Engineer: A lone tyrosine sits in a loop within an otherwise helical site on RuvA, a subunit of the bacterial Holliday junction branch migration complex.

The target sequence is: MIAYLKGDILHKDENTCIVLVNDIGYSVRMTKLSIATLSKQAELYIYSNIKEDAFELYGFESQDDKVFFEKLISVNKVGPKTALNILELGTKKIKLAISSDDVNFLKSASGLGKKGAERVILELKGKLPVIDEIPNTVPEDVFDALASLGYKRKHIETVLAHKSEHEDSVESIVKFFLQNV

The starting minibinder, 70 residues long, is: STPAERERERRELQRLVRLYDYMLRQLLRMGDVRHAAIVVEILRDKVPKAGLEEEYYRLVARYRRVVAQQ

Modelled complex:
């Protein structure tokens, strides 16, 4: 089982790359956005899909993305290919859609129909452990301003728990919230 | 109150107005006129105290144009 690869990127296609590690090229499936943003050298967290007739590697730039992918494939009738298609919609948007019961957004993923989207929501709502924590760096002024629009504090906390910690300015927090409610 | 206390209060008010100004700009880009109206009303009370009337009037003009398009 391969769980991690660090090496030079020899080749990129739309949905795959080849990672060179100690003279061995590994073919790794990734989202289109991840492929487009890969550096020349990459550090990838790997999910190994091992079948009798296939050995497929799925790659993620963070452990959190890999964990989320694994949660998606734990849903009945959601396989690795469908889970990757779901991730093409955007991790933050998918987590928000799950928490807000947005079936129409999720069913837009290739290979996931209405029933599949309902299963994903049913199985994963409330089971995304990072979502339950609020960012420690969110200023109280931001909570107060968003509350003035009529949003309850717990709703604000739930939405902001999906935010990446890469950008933590007041502006980025407000923009993220307004785009994801 | 002391002059130093008044200046700190003015700076805090300006930071708050800038936050609401940013929120209003985002709501207008999204066409969310309902929440924009709330922010416009909040800013009406705060902007004169912060001395930022020119910026506020430009945002209100933009708000009115967005409302007219709906």
């Amino acid at each position: 089982m391969i769980a991690y690869l660090k090496g030079d990127i020899l080749h990129k296609d739309e949905n795959t790359c080849i990672v060179l590690v100690n003279d061995i090229g590994y073919s790794v499936r990734m989202t289109k956005l991840s492929i487009a943003t890969l550096s020349k050298q990459a550090e990838l967290y790997i999910y190994s899909n091992i079948k009798e007739d296939a050995f497929e590697l799925y790659g993620f730039e963070s452990q959190d993305d890999k964990v989320f992918f694994e949660k998606l494939i734990s849903v009945n009738k959601v396989g690795p290919k469908t889970a990757l298609n779901i991730l093409e919609l955007g991790t933050k948007k998918i987590k928000l859609a799950i928490s807000s019961d947005d079936v129409n957004f999720l069913k837009s993923a290739s290979g996931l129909g209405k029933k599949g989207a309902e299963r994903v929501i049913l199985e994963l709502k409330g089971k995304l452990p990072v979502i339950d924590e609020i960012p420690n760096t969110v200023p109280e002024d931001v909570f107060d301003a968003l509350a003035s629009l009529g949003y309850k504090r717990k709703h604000i906390e739930t939405v902001l728990a999906h935010k990446s910690e890469h950008e933590d300015s007041v502006e980025s927090i407000v923009k993220f919230f307004l785009q994801n409610v | 109150s002391t002059p130093a206390e008044r200046e700190r209060e003015r700076r805090e008010l300006q930071r708050l107005v800038r936050l609401y100004d940013y929120m209003l700009r985002q709501l207008l880009r999204m066409g969310d006129v309902r929440h924009a109206a709330i922010v416009v009303e909040i800013l009406r009370d705060k902007v004169p105290k912060a001395g930022l009337e020119e910026e506020y009037y430009r945002l209100v003009a933009r708000y009115r144009r967005v409302v007219a398009q709906q």

How do they meet?

Analyst: All structures and binding effects here are predictions, with no measurement behind them. On binder helix 1, Leu19, Tyr20 and Met23 surround target Ala145, Tyr22 lies against target Glu171, Val174 and Lys175, and Gln26, Leu27 and Met30 cover target Leu178. On helix 2, His35 and Ile38 meet target Leu149, and His35 also reaches that tyrosine, Tyr151. Each variant mutates the template, the best binder so far, and is compared with it.

Engineer: What does p.Leu19Ala/p.Met23Glu/p.Leu27Phe do?

Analyst: The modelled interface deteriorates sharply, and no reliable pose remains. Ala19 shortens a side chain that meets target Asp141 and Ala145, Glu23 brings charge to target Ala145, Leu149 and Val174, and Phe27 adds bulk by target Leu178. Burying a carboxylate is probably costly, but any of these could contribute.

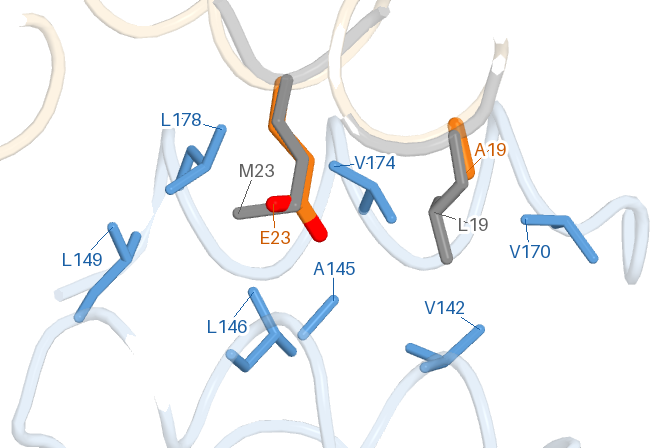
Mutations p.Leu19Ala/p.Met23Glu are laid onto the template's pose near target Ala145, Leu149 and Val174, with old side chains gray, new ones orange and target residues blue. Throughout, dashed lines are the polar contacts of just the one model drawn; the discussion ignores those that don't recur across predictions.

Engineer: And p.Leu19Val/p.Tyr20Trp/p.Tyr22Ser?

Analyst: It comes out far behind in the prediction, with its placement uncertain. Ser22 removes the ring lying across target Glu171, Val174 and Lys175, while the shorter Val19 and larger Trp20 may fit poorly around target Ala145.

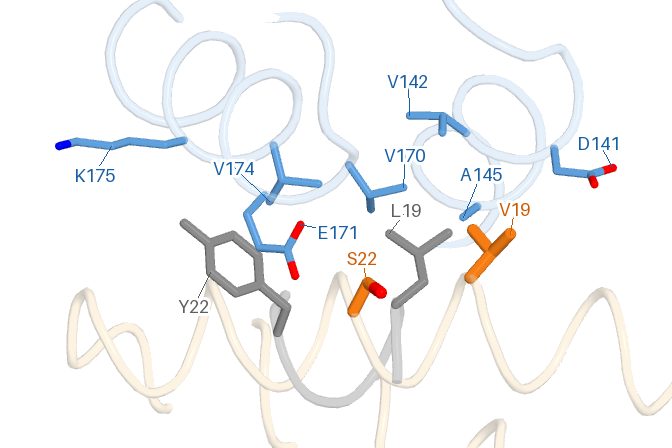
Mutations p.Leu19Val/p.Tyr22Ser appear with target Ala145, Glu171, Val174 and Lys175.

Engineer: How about p.Leu19Asp/p.Ile42Val?

Analyst: This is predicted to be strongly deleterious, leaving no dependable pose. Asp19 would put an acid beside target Asp141 and withdraw nonpolar cover from target Ala145. That seems the likelier cause, since Ile42 on helix 2 only grazes target Ser148.

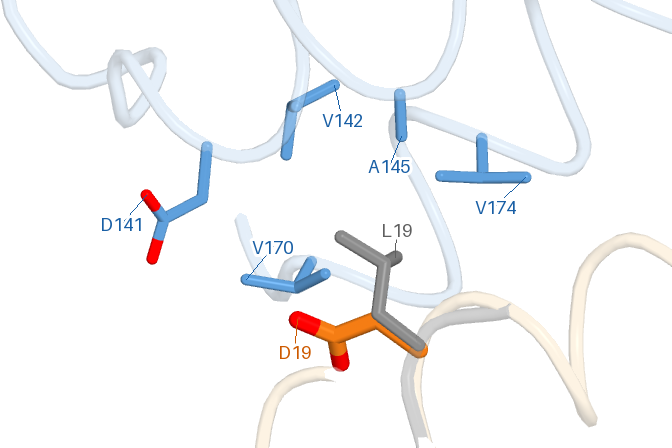
Mutation p.Leu19Asp is laid onto the template's pose near target Asp141 and Ala145.

Engineer: What happens with p.Tyr22Phe/p.Gln26Glu?

Analyst: The modelled interface improves, and this becomes the template. Phe22 keeps the tyrosine's contacts with target Glu171, Val174 and Lys175, so the hydroxyl appears dispensable. Position 26 switches from target Leu178 to Lys175, while Met23 loses target Val174. Glutamate may suit the positive lysine, though no salt bridge is predicted and the mutations' effects cannot be separated.

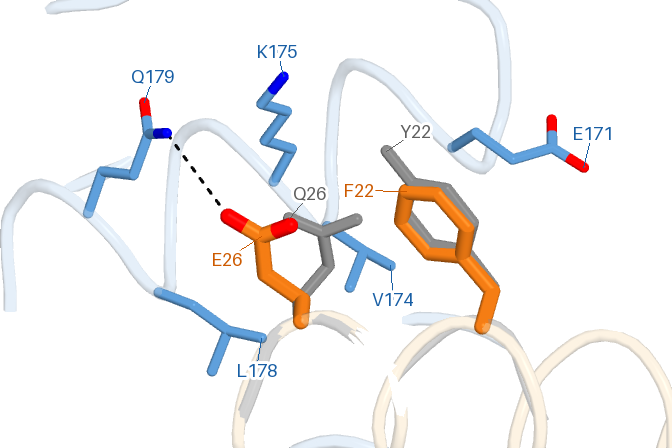
Mutations p.Tyr22Phe/p.Gln26Glu appear with target Glu171, Val174, Lys175 and Leu178.

Engineer: What about p.Arg29Phe/p.His35Asn?

Analyst: It is expected to hurt. Asn35 only brushes target Leu149 and Tyr151, where the histidine ring rests, and Phe29 gives up a marginal contact with target Gln179. Met23 regains target Val174, which apparently does not compensate.

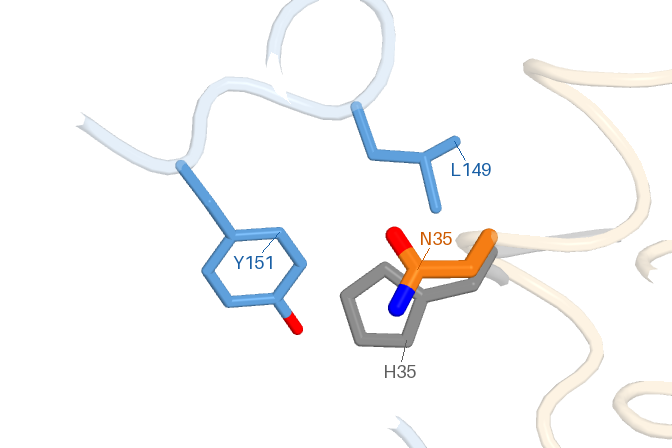
Mutation p.His35Asn is shown by target Leu149 and Tyr151, with the template laid onto the new pose.

Engineer: And p.Glu26Tyr/p.Arg29Gln/p.Ile42Thr?

Analyst: The prediction puts it far behind. Tyr26 leaves target Lys175 for target Leu178 and Leu33, Gln29 reaches target Ala36, and Thr42 still only skims target Ser148. Leu19 and Met23 gain contacts, but Phe22 loses target Val174, and Leu27 and Met30 lose target Leu178. The tyrosine may displace better packing than it supplies.

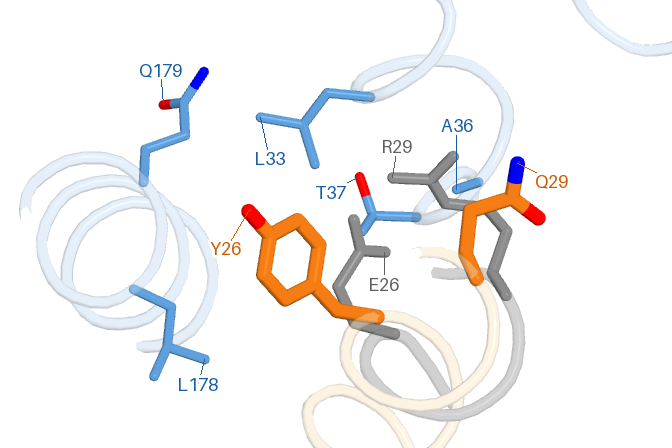
Mutations p.Glu26Tyr/p.Arg29Gln are shown by target Leu33, Ala36 and Leu178, with the template laid onto the new pose.

Engineer: How does p.Phe22Thr/p.Arg29His fare?

Analyst: The modelled interface deteriorates. Thr22 keeps target Glu171 but loses Val174 and Lys175, probably because it lacks the ring's reach. His29 makes no lasting contact. Met23 picks up target Leu146 and Val174 without making up the difference.

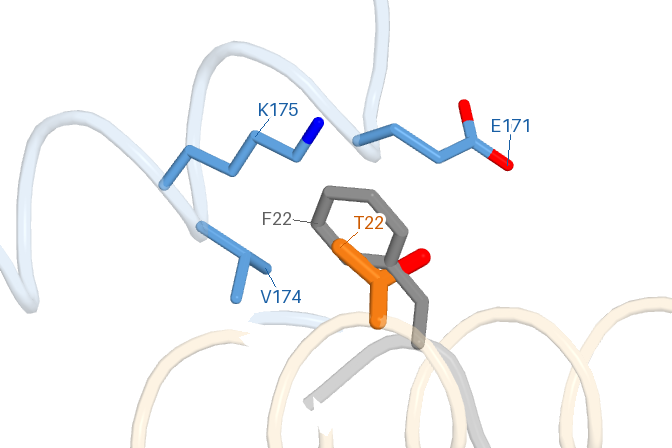
Mutation p.Phe22Thr appears with target Glu171, Val174 and Lys175.

Engineer: What of p.Met23Asp/p.Glu26Ile/p.His35Asn?

Analyst: It is predicted to be very harmful, and the binder cannot be placed reliably. Asp23 would set a charge against nonpolar target Ala145 and Leu149, Ile26 removes the acid near target Lys175, and Asn35 removes the ring beside target Tyr151. Each is a plausible cost.

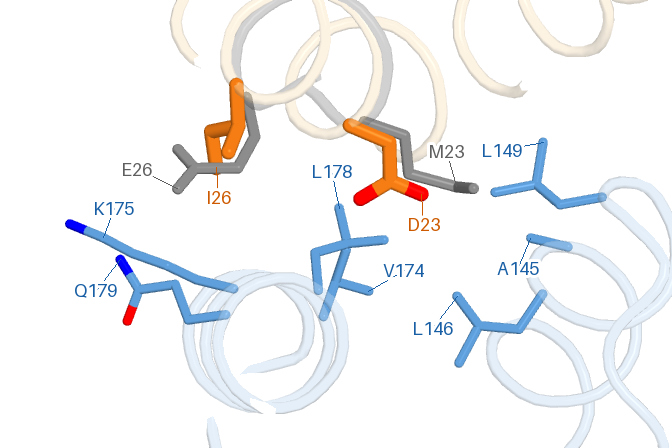
Mutations p.Met23Asp/p.Glu26Ile are laid onto the template's pose near target Ala145, Leu149 and Lys175.

Engineer: And p.Phe22Tyr/p.Leu27Arg?

Analyst: This is expected to hurt badly, with no trustworthy pose. Tyr22 is accommodated in the starting design, so suspicion falls on Arg27, which replaces a leucine against target Leu178 with a long, charged side chain.

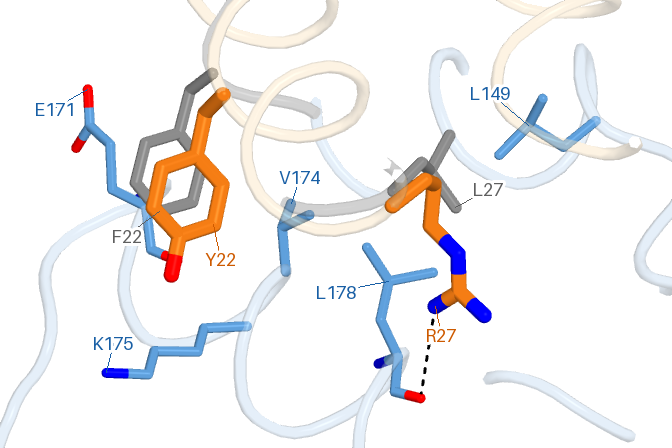
Mutations p.Phe22Tyr/p.Leu27Arg appear with target Leu149, Glu171, Lys175 and Leu178.

Engineer: What does p.Leu19Thr/p.Ile38Leu give?

Analyst: It comes out behind in the prediction. Position 19 trades target Asp141 and Ala145 for Val170, while Leu38 keeps target Leu149 and Met23 regains target Val174. The smaller, more polar threonine is the likelier weakness.

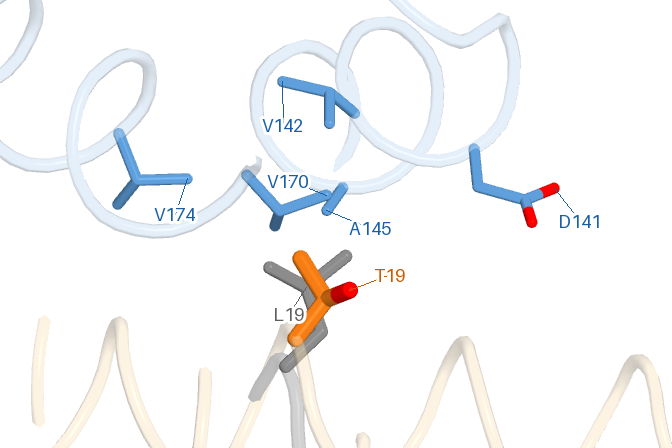
Mutation p.Leu19Thr appears with target Asp141, Ala145 and Val170.

Engineer: How about p.Thr2Ser/p.Asp21Phe/p.Arg29Ala?

Analyst: It is predicted to be beneficial and becomes the template. Ser2, in a loop, and Phe21 and Ala29, on helix 1, make no persistent contact with the target, and Arg29's faint touch on target Gln179 disappears. The contacts do not explain the gain.

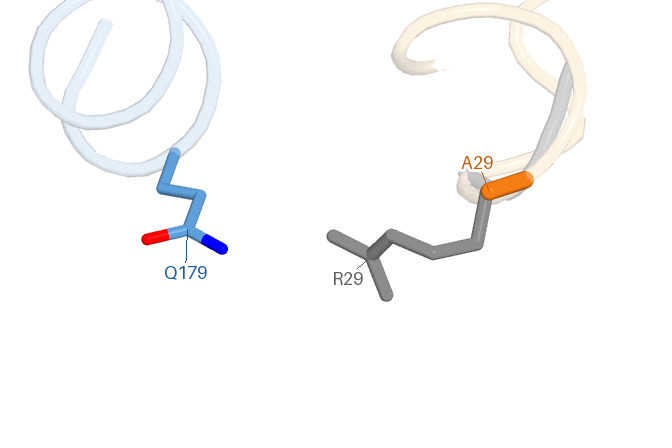
Mutation p.Arg29Ala appears with target Gln179.

Engineer: And p.Arg18Pro/p.Tyr20Phe/p.Val47Ala?

Analyst: This variant comes out ahead in the prediction, and its mutations are carried forward. Phe20 loses the tyrosine's hydrogen bond to target Ser148 but rests against both that serine and target Ala145. Binder Arg11 gains salt bridges to target Asp141 and Asp144, and Leu16 gains target Asp141, while Phe22 loses target Val174. Positions 18 and 47 stay off the interface. Proline usually disturbs a helix and might here reposition the start of helix 1 toward the acids, but that is conjecture.

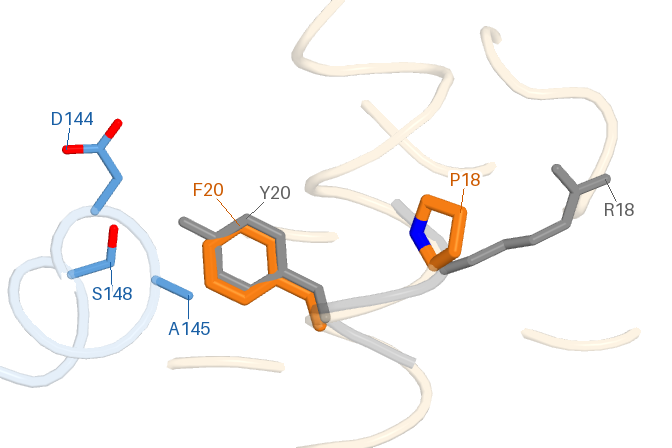
Mutations p.Arg18Pro/p.Tyr20Phe appear with target Asp144, Ala145 and Ser148.

Engineer: What happens with p.Phe22Pro/p.Ile42Met?

Analyst: The modelled interface deteriorates severely, and the pose becomes uncertain. Pro22 removes the ring from target Glu171 and Lys175 and may distort helix 1 within the binding face. Met42 alters a position that hardly reaches target Ser148.

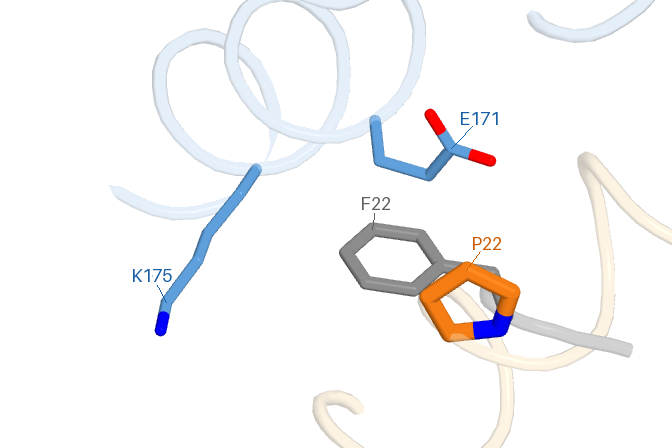
Mutation p.Phe22Pro is laid onto the template's pose near target Glu171 and Lys175.

Engineer: What about p.Leu19Val/p.Glu26Gln/p.Met30Asp?

Analyst: It is predicted to be highly deleterious, without a credible pose. In this template Leu19 sits among target Ala145, Val170 and Val174, which valine may be too short to span. Gln26 drops the charge beside target Lys175, and Asp30 offers an acid to nonpolar target Leu178.

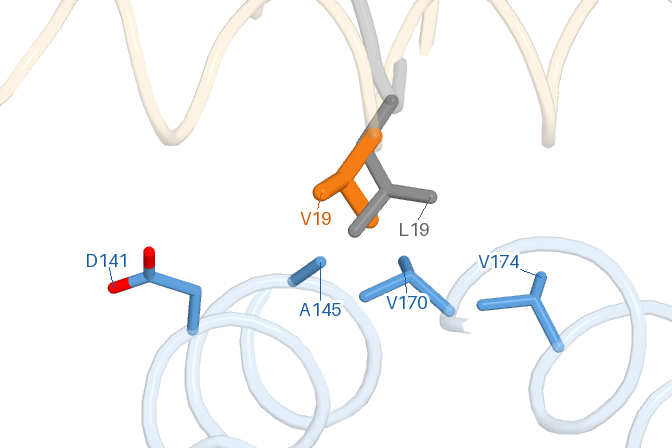
Mutation p.Leu19Val appears with target Ala145, Val170 and Val174.

Engineer: And p.Leu19Met/p.Phe22Asn/p.Glu26Asn?

Analyst: It falls far behind in the prediction and adopts a different pose. Met19 only skims target Asp141, Val142, Ala145 and Val170. Asn22 loses the ring's contacts, and Asn26 leaves target Lys175 to graze target Ser148. Small polar side chains may be unable to anchor this stretch of helix.

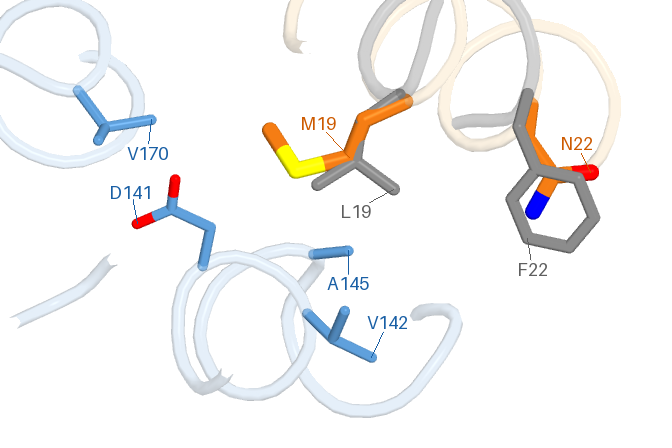
Mutations p.Leu19Met/p.Phe22Asn are shown with target Asp141, Ala145 and Val170, with the template laid onto the new pose.

Engineer: How does p.Leu16Ile/p.Phe22Asn/p.Glu26His fare?

Analyst: It is expected to hurt greatly, and no clear binding mode emerges. The ring and acid facing target Lys175 are again removed. Ile16 also puts a beta-branched residue, less suited to helices, where leucine meets target Asp141 and Asp144.

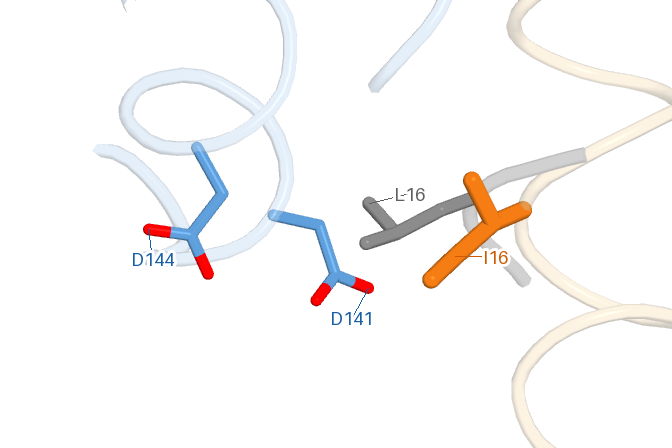
Mutation p.Leu16Ile is laid onto the template's pose near target Asp141 and Asp144.

Engineer: What of p.Phe22Lys/p.His35Trp/p.Ile38Asn?

Analyst: The combination is predicted to be very harmful, leaving the placement unresolved. Lys22 could repel target Lys175, Trp35 may crowd the spot where histidine hydrogen-bonds to target Tyr151, and Asn38 takes a nonpolar partner from target Leu149.

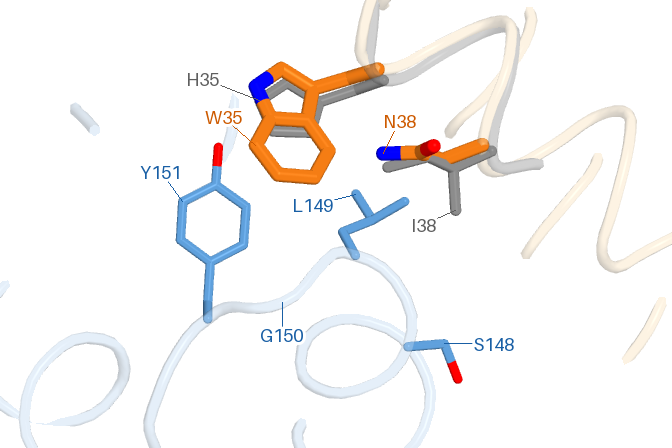
Mutations p.His35Trp/p.Ile38Asn are laid onto the template's pose near target Leu149 and Tyr151.

Engineer: And p.Phe22Trp/p.His35Ile?

Analyst: The modelled interface deteriorates greatly, and the pose shifts. Trp22 keeps target Glu171 and Lys175 and adds Val174, but Ile35 scarcely reaches target Leu149 and Tyr151 and loses the hydrogen bond. Arg11's salt bridges and Leu19's contact with target Val174 vanish, although Arg15 pairs with target Asp144. The local gains seem outweighed by losses across the interface.

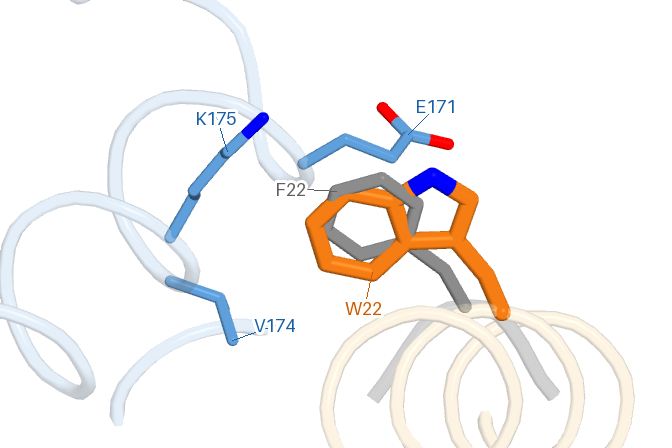
Mutation p.Phe22Trp appears with target Glu171, Val174 and Lys175.

Engineer: Which design is best overall?

Analyst: The current template, p.Thr2Ser/p.Arg18Pro/p.Tyr20Phe/p.Asp21Phe/p.Tyr22Phe/p.Gln26Glu/p.Arg29Ala/p.Val47Ala, comes out far ahead of the start in the prediction, with a confidently modelled interface.

Its sequence is: SSPAERERERRELQRLVPLFFFMLRELLAMGDVRHAAIVVEILRDKAPKAGLEEEYYRLVARYRRVVAQQ

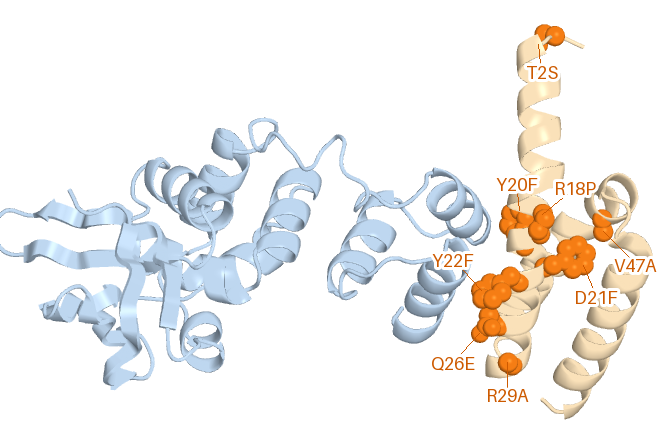
The whole final complex shows the target in pale blue and the binder in pale orange, with side chains that differ from the start as orange spheres.

Engineer: So what does this target want from a binder?

Analyst: The predictions favor a nonpolar face on helix 1: Leu19, Phe20 and Met23 around target Ala145, together reaching target Ser148, Leu149, Val170 and Val174, and Leu27 and Met30 over target Leu178. Beside it, they favor phenylalanine at 22, along target Glu171 and Lys175, paired with glutamate at 26. On helix 2, they favor histidine at 35 to hydrogen-bond to target Tyr151, and an aliphatic side chain at 38 against target Leu149. At the acidic edge, the best model pairs Arg11 with target Asp141 and Asp144, and Arg15 with target Asp141, with Leu16 alongside.

The predictions disfavor variants with charges at 19, 23, 27 or 30, a shorter side chain at 19, no ring at 22, or a replacement for His35. Since every variant combines mutations, these preferences for individual positions remain inferences.